The target was small ribosomal subunit protein uS19c from Cyanidioschyzon merolae.

Target sequence: MSRSVKKGAYVHVRLLKKIERLNQKGEKQIIKTWARSSTIVPAMVGHTLAVYNGKTHIPVFITDALVGHKLGEFAPTRNFRSHVKGDRKIRKSI

Starting antibody Fv, numbered sequentially along each chain: VH: QITLKESGPTLVKPTQTLTLTCTVSGFSVADYSVNWIRQPPGKALEWLGVILRRDIKRYNAAFMSRLTITKDNSKNQVVLTMNNMDPVDTATYYCARIELSPFLEPEYYWGQGTLVTVSS VL: DIQMTQSPSSLSASVGDRVTITCKASQDIFNKLAWYQQKPGKAPKLLIYDASSRFTGVPDRFSGSGYGTDFTFTISSLQPEDIATYFCQQYLSVSWTFGQGTKLEIK

Modelled complex:
């Protein structure tokens, strides 16, 4: 497998189903999730996901620019408060 | 430099279809999402919808039945189509590239807007 | 949809005054709130995002605070060029919704 995991990209099924239900119904609910290794897919764009970082759930508004990244990238674990550049910008991966 | 410019008719009769074109320079619509947002005179902004870089659309439910957003990557254009116009749809229409994720550099580019008046 | 209720609808103040505008969301939006400045005939300009973070180039006199449903925007010392309408916006989810605005005038 190349460094790209396109064919093997993990999408957490229960999370995706919940988002698809919200899209179908037009509901505006934040979703808490522990699925840090889930790939962000287009269906998630426009929702806020509260992603667990080992201590609390961090609210992340999903934009198109985040598609293809993993949820955990936006809820850093350990050292988040004092040693991590908390407002660190990321570049578009594509 | 990044610019967006709305073009199309400024006067539309009730029941007609509005078509507005957003022409983009400084980036490709294949690589970034583009929003349509309108503002009735003296009133709040209303988000209409967005077309994502992969041609996926999200629409405001209040407009979904009569709203279509499309794009042409080769012309670097995004097109808004709104059916069955009514005088209450009189507004300034904007296209915009907006990124509000705190983990990306903020991006905030609006067109100058175009006023569309709907009257007999 | 998430309703954003903004107050006051208009405000008159003197140069140098502290100005405060509030915005209330109809449900918990965490910190997913932005503040904009709009001058007549112009597109809105982003001032504050994530409730309290200033956008690049925005003067220090503009600030925001709040979390959940109740948010405050403050101009610490009003300047003549600050005459504008100010809006809040939620971005917890699409569709984005905006406050109806506060028209700020200098006495």
């Amino acid at each position: 497998m190349s460094r790209s995991v396109k064919k093997g990209a993990y999408v957490h099924v229960r999370l995706l189903k919940k988002i698809e239900r919200l899209n179908q119904k037009g509901e505006k609910q934040i979703i808490k999730t522990w699925a840090r290794s889930s790939t962000i897919v287009p269906a998630m764009v426009g929702h806020t996901l509260a992603v667990y970082n080992g201590k609390t759930h961090i609210p992340v508004f999903i934009t198109d620019a985040l598609v293809g990244h993993k949820l955990g990238e936006f809820a850093p674990t350990r050292n988040f408060r004092s040693h991590v550049k908390g407002d660190r910008k990321i570049r578009k991966s594509i | 430099q990044i610019t967006l410019k709305e073009s199309g008719p400024t006067l539309v009769k009730p029941t007609q279809t509005l078509t507005l074109t957003c022409t983009v320079s400084g980036f490709s619509v294949a690589d970034y999402s583009v929003n349509w947002i309108r503002q009735p005179p003296g009133k709040a902004l209303e988000w209409l919808g967005v077309i994502l870089r992969r041609d996926i659309k999200r629409y405001n439910a209040a407009f979904m039945s009569r709203l279509t957003i499309t794009k042409d990557n080769s012309k670097n254009q995004v097109v808004l189509t709104m059916n069955n116009m009514d005088p209450v749809d009189t507004a300034t229409y904007y296209c915009a590239r907006i990124e509000l994720s705190p983990f990306l550099e903020p991006e905030y580019y609006w067109g100058q807007g175009t006023l569309v008046t709907v009257s007999s | 949809d998430i309703q954003m209720t903004q107050s006051p609808s208009s405000l008159s103040a003197s140069v140098g005054d502290r100005v405060t505008i509030t915005c209330k969301a109809s449900q918990d939006i965490f910190n997913k709130l932005a503040w904009y400045q709009q001058k007549p005939g112009k597109a809105p300009k982003l001032l504050i995002y994530d409730a309290s973070s200033r956008f690049t180039g925005v003067p220090d006199r503009f600030s925001g605070s709040g979390y959940g449903t109740d948010f405050t925007f403050t101009i610490s010392s009003l300047q003549p060029e600050d005459i504008a309408t100010y809006f809040c916006q939620q971005y917890l989810s699409v569709s984005w919704t905006f406050g109806q605005g506060t028209k700020l005038e200098i006495k």

All structures and effects on binding described here were computed, not measured in a laboratory.

The first mutant, VH Leu52→Phe, Glu99→Asp and Leu104→Tyr, was predicted to leave the interaction about as strong as in the starting design, which was retained. VH Phe52 kept target Val45 and exchanged Asp64 for Gly46. The shorter VH Asp99 lost the hydrogen bond to target Thr63 and met Ile94, while VH Tyr104 stayed against target Ile90.

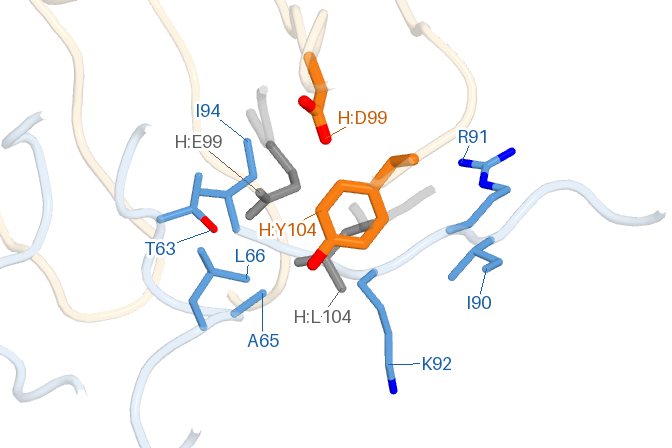
VH Leu104→Tyr and Glu99→Asp, old side chains gray and new ones orange, with target Thr63, Ile90 and Ile94 in blue. These views use one predicted model apiece and draw its polar contacts as dashes; the text counts only contacts that most of the models share.

With VH Arg54→Tyr and Leu104→Tyr plus VL Ser95→Pro, binding was expected to fall far below the starting level. Of the original residues, only VH Leu104 had made substantial contact, with target Ile90. The mutant could not be placed reliably, leaving the loss unexplained.

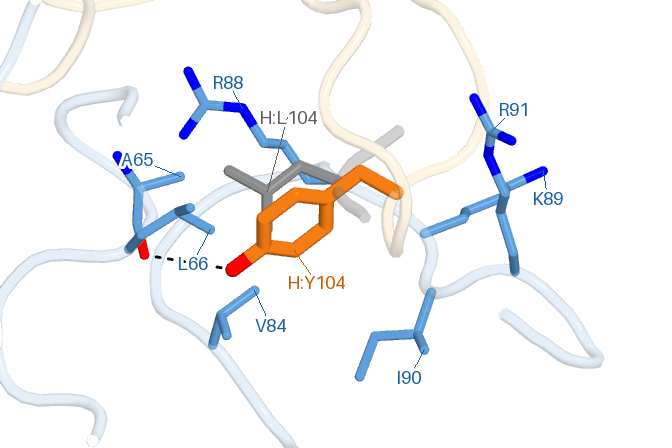
VH Leu104→Tyr with target Ala65, Arg88 and Ile90.

Against the same baseline, VH Arg53→Lys and Glu99→Ile with VL Trp96→Phe sharply lowered predicted affinity. VH Arg53 had formed a salt bridge with target Asp64, VH Glu99 had hydrogen-bonded to target Thr63, and VL Trp96 had rested on target Phe61. No dependable structure showed which change mattered.

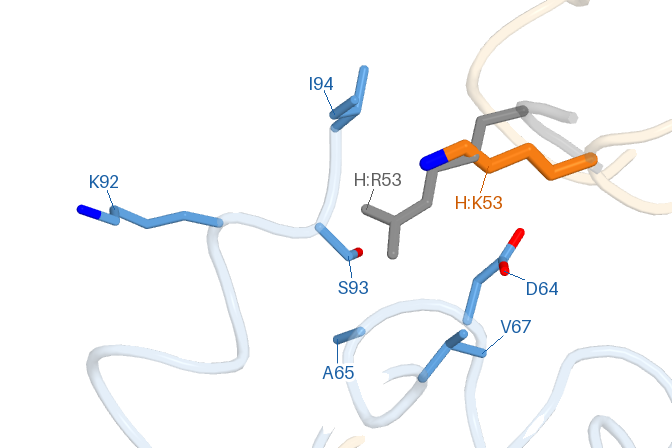
VH Arg53→Lys with target Asp64 and Val67.

VH Arg54→Tyr alone weakened the modelled interaction. The ring lay against target Pro42 and Val67, where arginine had only grazed the surface, but neighbouring VH Arg53 lost hydrogen bonds to target Asp64. That disturbance may have outweighed the added packing in this background.

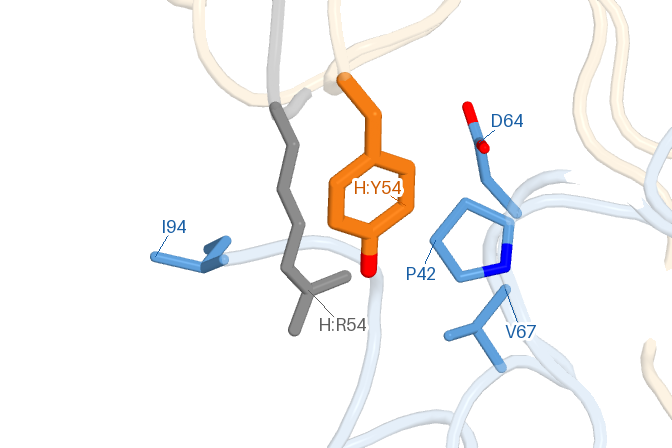
VH Arg54→Tyr with target Pro42, Asp64 and Val67.

Once VL Gln27→Glu and Lys32→Ala were introduced, expected binding dropped steeply from the starting level. The original side chains had hydrogen-bonded to the backbone of target Lys28 and Pro59, respectively. Alanine cannot replace lysine's bond or reach, a plausible cost, though no trustworthy structure emerged.

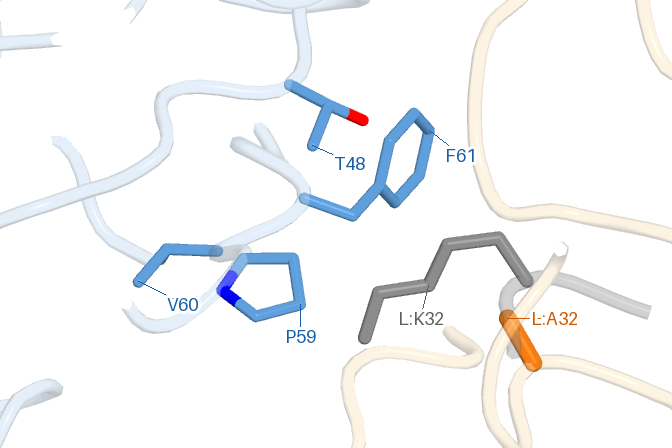
VL Lys32→Ala with target Pro59 and Phe61.

Relative to the start, VH Leu52→Phe and Leu104→Tyr with VL Ser95→Pro raised predicted affinity, and this mutant became the best design so far. VH Phe52 added target Gly46 to Val45 and Asp64; a flat ring suits the exposed backbone of glycine. VH Tyr104 moved from target Ile90 to Ala65 and hydrogen-bonded through its backbone to target Arg88, while VL Pro95 closed against target Lys28. Each mutation had appeared earlier without a gain, so the combination probably mattered.

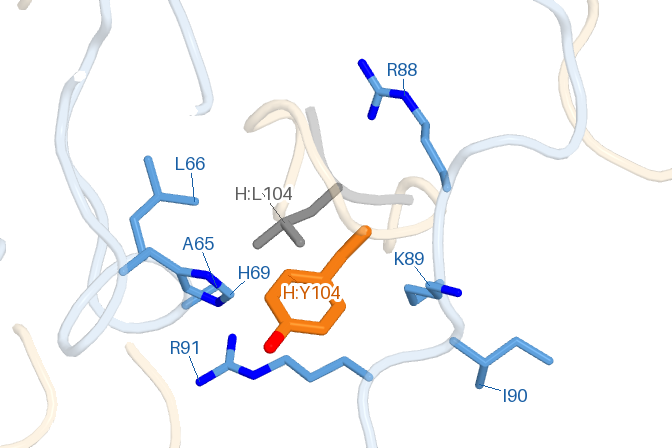
VH Leu104→Tyr with target Ala65, Arg88 and Ile90.

VH Arg54→Gly with VL Asn31→Ser and Pro95→Ser was predicted to weaken that design's interaction. VH Gly54 traded packing against target Pro42 for a backbone hydrogen bond to Asp64, and VL Ser95 only brushed target Lys28. VL position 31 made no lasting contact either way, so lost packing elsewhere seemed the likelier cause.

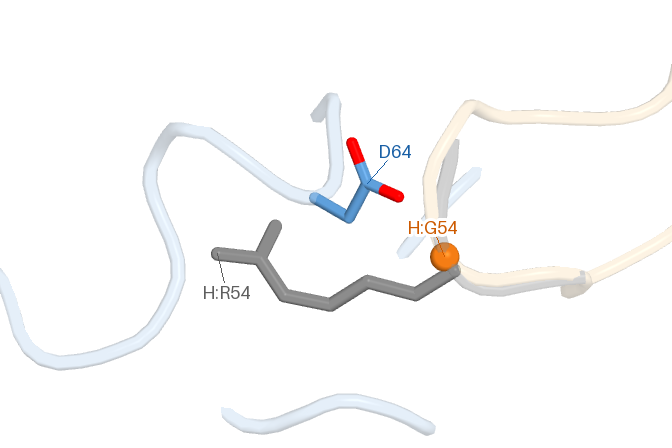
VH Arg54→Gly with target Asp64, the old binder overlaid on the new pose.

With VH Phe52→Leu and Tyr104→Arg, binding was expected to decrease greatly from the best design so far. The mutant removed aromatic rings from target Val45, Gly46 and Asp64 on one side and Ala65 on the other. Without a reliable complex, neither could be singled out.

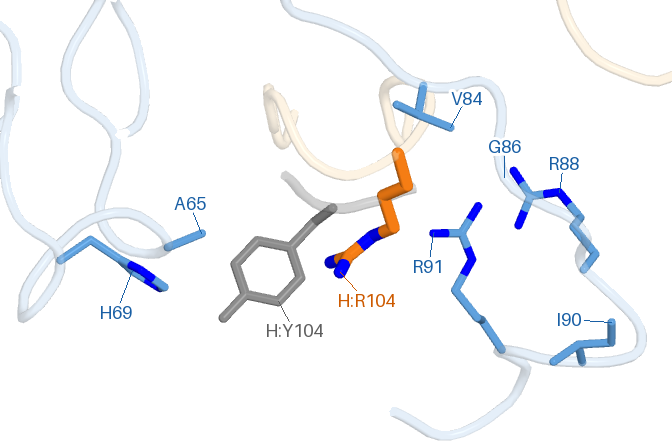
VH Tyr104→Arg with target Ala65, Arg88 and Arg91.

Compared with the best design so far, VH Phe103→Leu with VL Phe30→Ile lowered computed affinity. The antibody bound differently: VH Leu103 left target Phe74 for Pro76 and Phe80, and VL Ile30 lost target Pro59. One or both rings may have helped set the earlier orientation.

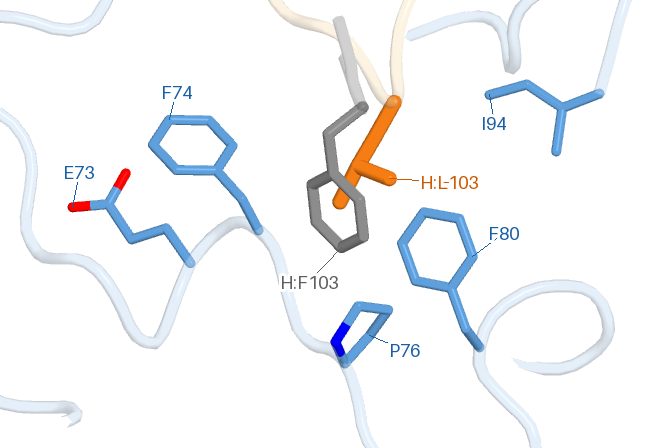
VH Phe103→Leu with target Phe74, Pro76 and Phe80, the old binder overlaid on the new pose.

The thing to know about VL Val94→Leu was that it strengthened the predicted interaction, and it was carried forward. Valine had touched only target Phe61, whereas the longer leucine also reached Lys28 and Gly46. VH Leu100 and VL Trp96 settled against target Phe61 too. Fuller nonpolar packing apparently outweighed the loss of backbone hydrogen bonds to target Arg88.

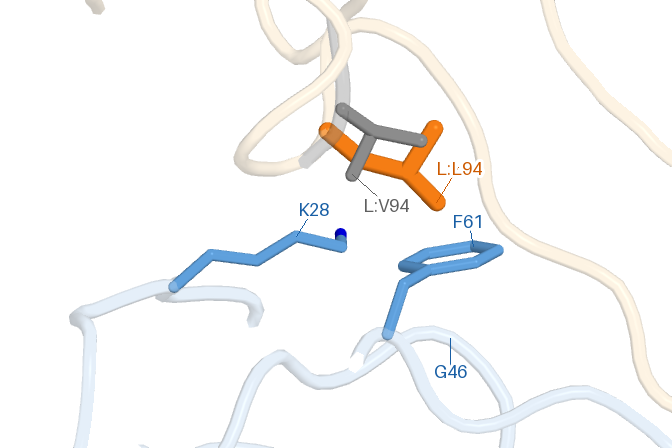
VL Val94→Leu with target Lys28, Gly46 and Phe61.

After VH Phe103→Trp with VL Asp50→His and Thr56→Glu, binding was expected to stay level with that design, and the mutant was set aside. VH Trp103 kept target Phe74 but exchanged Phe80 for Pro76 and Ile90. VL His50 gained a hydrogen bond to target Asp87, while VL position 56 remained uninvolved. Losses elsewhere, including VH Leu100 against target Phe61, may have offset the gains.

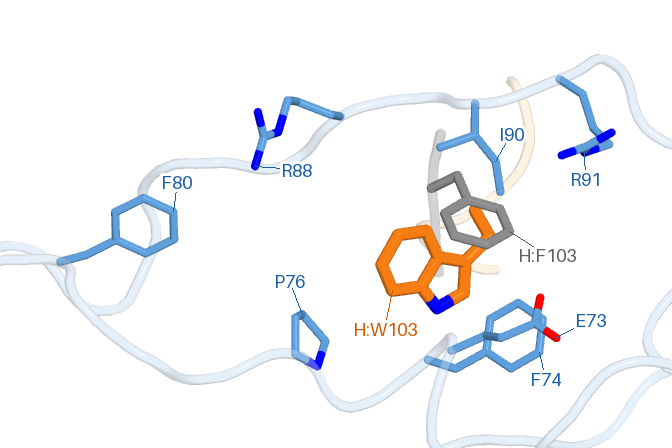
VH Phe103→Trp with target Phe74, Pro76 and Ile90.

Against the best design so far, VH Arg54→Tyr and Glu99→Asp with VL Trp96→Phe held predicted affinity near baseline and were not kept. VH Tyr54 gave up arginine's salt bridge to target Asp64 and added packing against Val45. VH Asp99 paired with target Arg88, which glutamate had not done, perhaps compensating. VL Phe96 preserved contact with target Phe61.

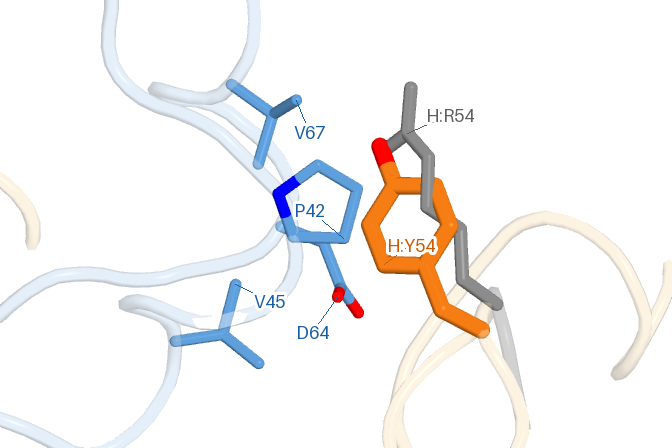
VH Arg54→Tyr with target Pro42, Val45, Asp64 and Val67.

The pair VH Arg54→Tyr and VL Trp96→Phe left the modelled interaction essentially unchanged and was not adopted. VH Tyr54 again replaced polar bonds with packing, and VL Phe96 still met target Phe61. Aspartate at VH position 99 thus appeared to have added little to the preceding mutant.

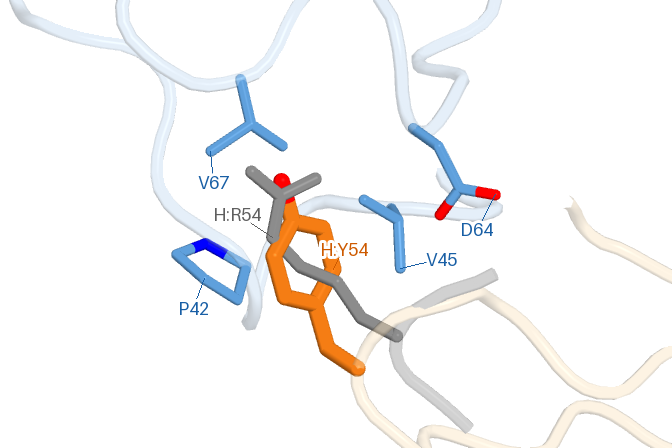
VH Arg54→Tyr with target Pro42, Val45, Asp64 and Val67.

With VH Glu99→Asp and VL Trp96→Phe, binding was expected to decrease from the best design so far. VH Asp99 gained the salt bridge to target Arg88 and VL Phe96 kept target Phe61, while VH Arg58 left target Lys28. That loss had also occurred in the two preceding mutants, so the contacts did not explain the decline.

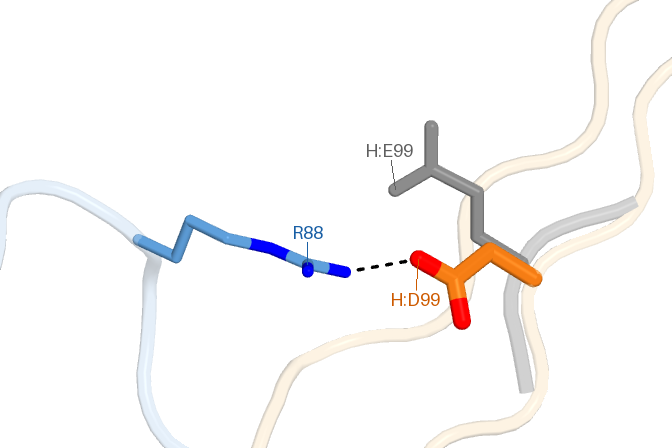
VH Glu99→Asp with target Arg88.

From the same baseline, VH Arg54→Asn and Ser101→Val slightly raised predicted affinity, and both were carried forward. VH Asn54 surrendered the bonds to target Asp64 and scarcely reached Pro42. VH Val101 packed against target Ile90, whereas serine had made no lasting contact. This nonpolar pairing may have helped, but the mutations were not tested separately.

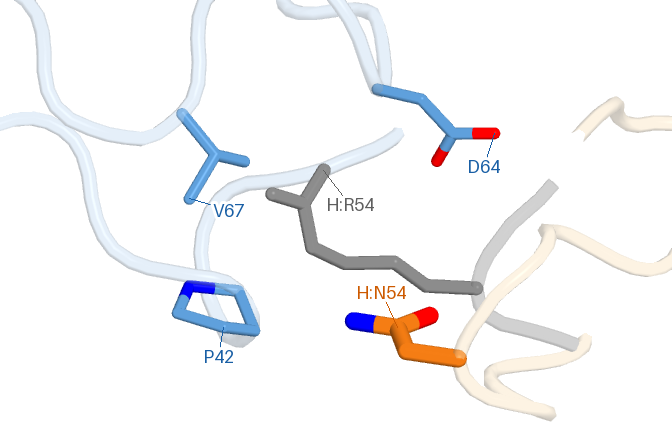
VH Arg54→Asn with target Pro42, Asp64 and Val67.

VH Phe52→Tyr with VL Ser93→Met made little difference to that design's predicted interaction, and neither was retained. VH Tyr52 covered the same target residues as phenylalanine. VL Met93 extended along target Lys28, Gln29 and Ile30, well beyond serine's glancing contact, but VL Leu94 lost target Lys28, possibly cancelling the benefit.

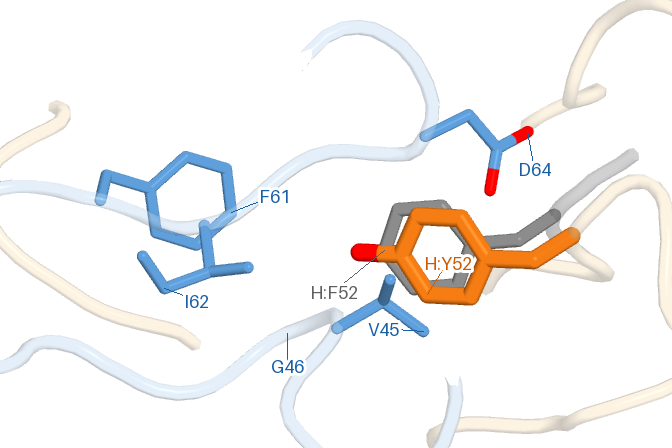
VH Phe52→Tyr with target Val45, Gly46 and Asp64.

Once VH Phe103→Gln and VL Leu92→Ser were introduced, expected binding fell far below the best design so far. VH Phe103 had lain against target Phe74 and Phe80, and VL Leu92 against target Ile30 and Pro59. Polar replacements presumably suited these greasy surfaces poorly, although the resulting arrangement was too uncertain to interpret.

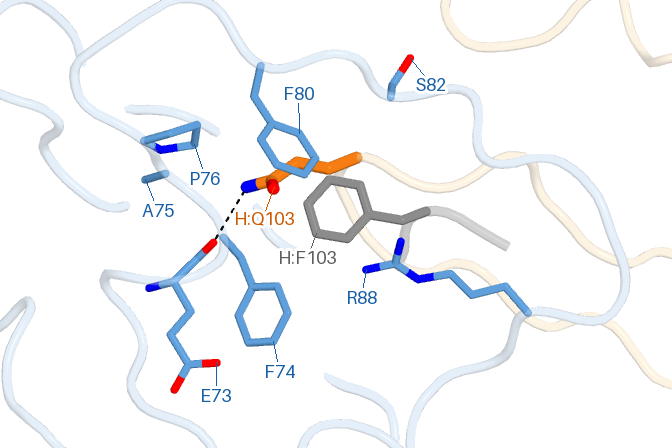
VH Phe103→Gln with target Phe74, Pro76 and Phe80.

Relative to the best design so far, VH Arg58→His and Pro102→Leu lowered computed affinity. The shorter VH His58 kept a hydrogen bond to target Val45 and gained packing, but lost the bonds to target Asn23 and Ala43. VH Leu102 largely lost proline's fit against target Leu66 and Phe74, and VH Phe103 also left that ring. Either mutation could have been responsible.

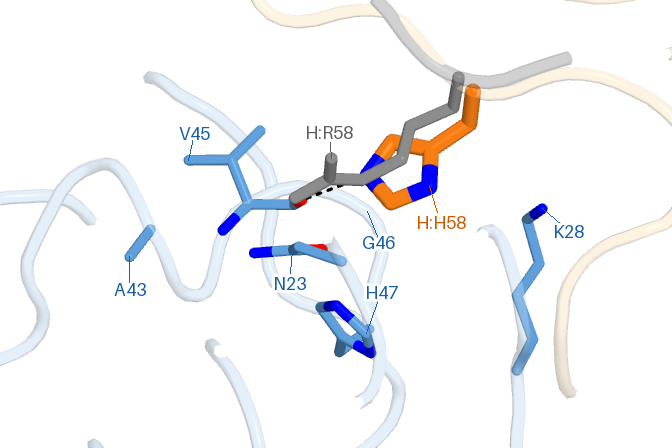
VH Arg58→His with target Asn23, Ala43 and Val45.

The best design overall combined VH Leu52→Phe, Arg54→Asn, Ser101→Val and Leu104→Tyr with VL Val94→Leu and Ser95→Pro, and was predicted to bind far better than the start.

Final sequence: VH: QITLKESGPTLVKPTQTLTLTCTVSGFSVADYSVNWIRQPPGKALEWLGVIFRNDIKRYNAAFMSRLTITKDNSKNQVVLTMNNMDPVDTATYYCARIELVPFYEPEYYWGQGTLVTVSS VL: DIQMTQSPSSLSASVGDRVTITCKASQDIFNKLAWYQQKPGKAPKLLIYDASSRFTGVPDRFSGSGYGTDFTFTISSLQPEDIATYFCQQYLSLPWTFGQGTKLEIK

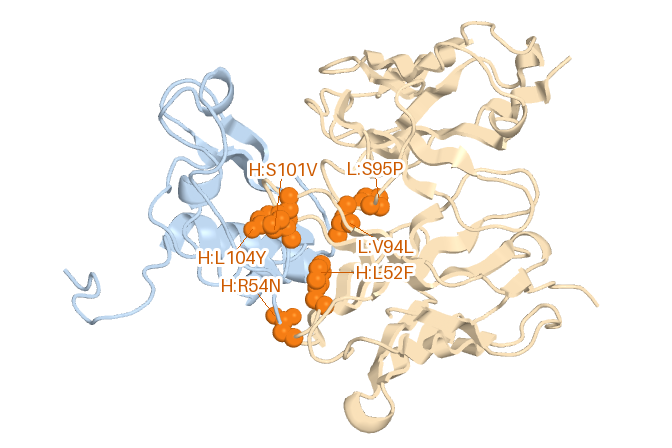
The final complex, target pale blue and binder pale orange, with side chains that differ from the start as orange spheres.

The predictions favored nonpolar coverage of two target patches. VL Leu94, VL Trp96 and VH Leu100 surrounded target Phe61, with VL Phe30 and Leu92 on target Pro59; leucine at VL position 94 was the only improvement isolated by a single mutation. On the other patch, VH Pro102 and Phe103 covered target Phe74, while VH Val101 and Tyr104 met target Ile90. The better designs also placed an aromatic ring at VH position 52 over target Val45 and Gly46, carried proline at VL position 95, and kept VH Arg53 and Arg58 hydrogen-bonded to the target.

The predictions disfavored mutants that removed the rings at VH positions 52, 103 and 104 or VL position 30, made VL Leu92 polar, or shortened VH Arg53, VH Arg58 or VL Lys32, although all those changes came in combinations. Extra contacts, even a salt bridge, did not by themselves ensure better predicted binding.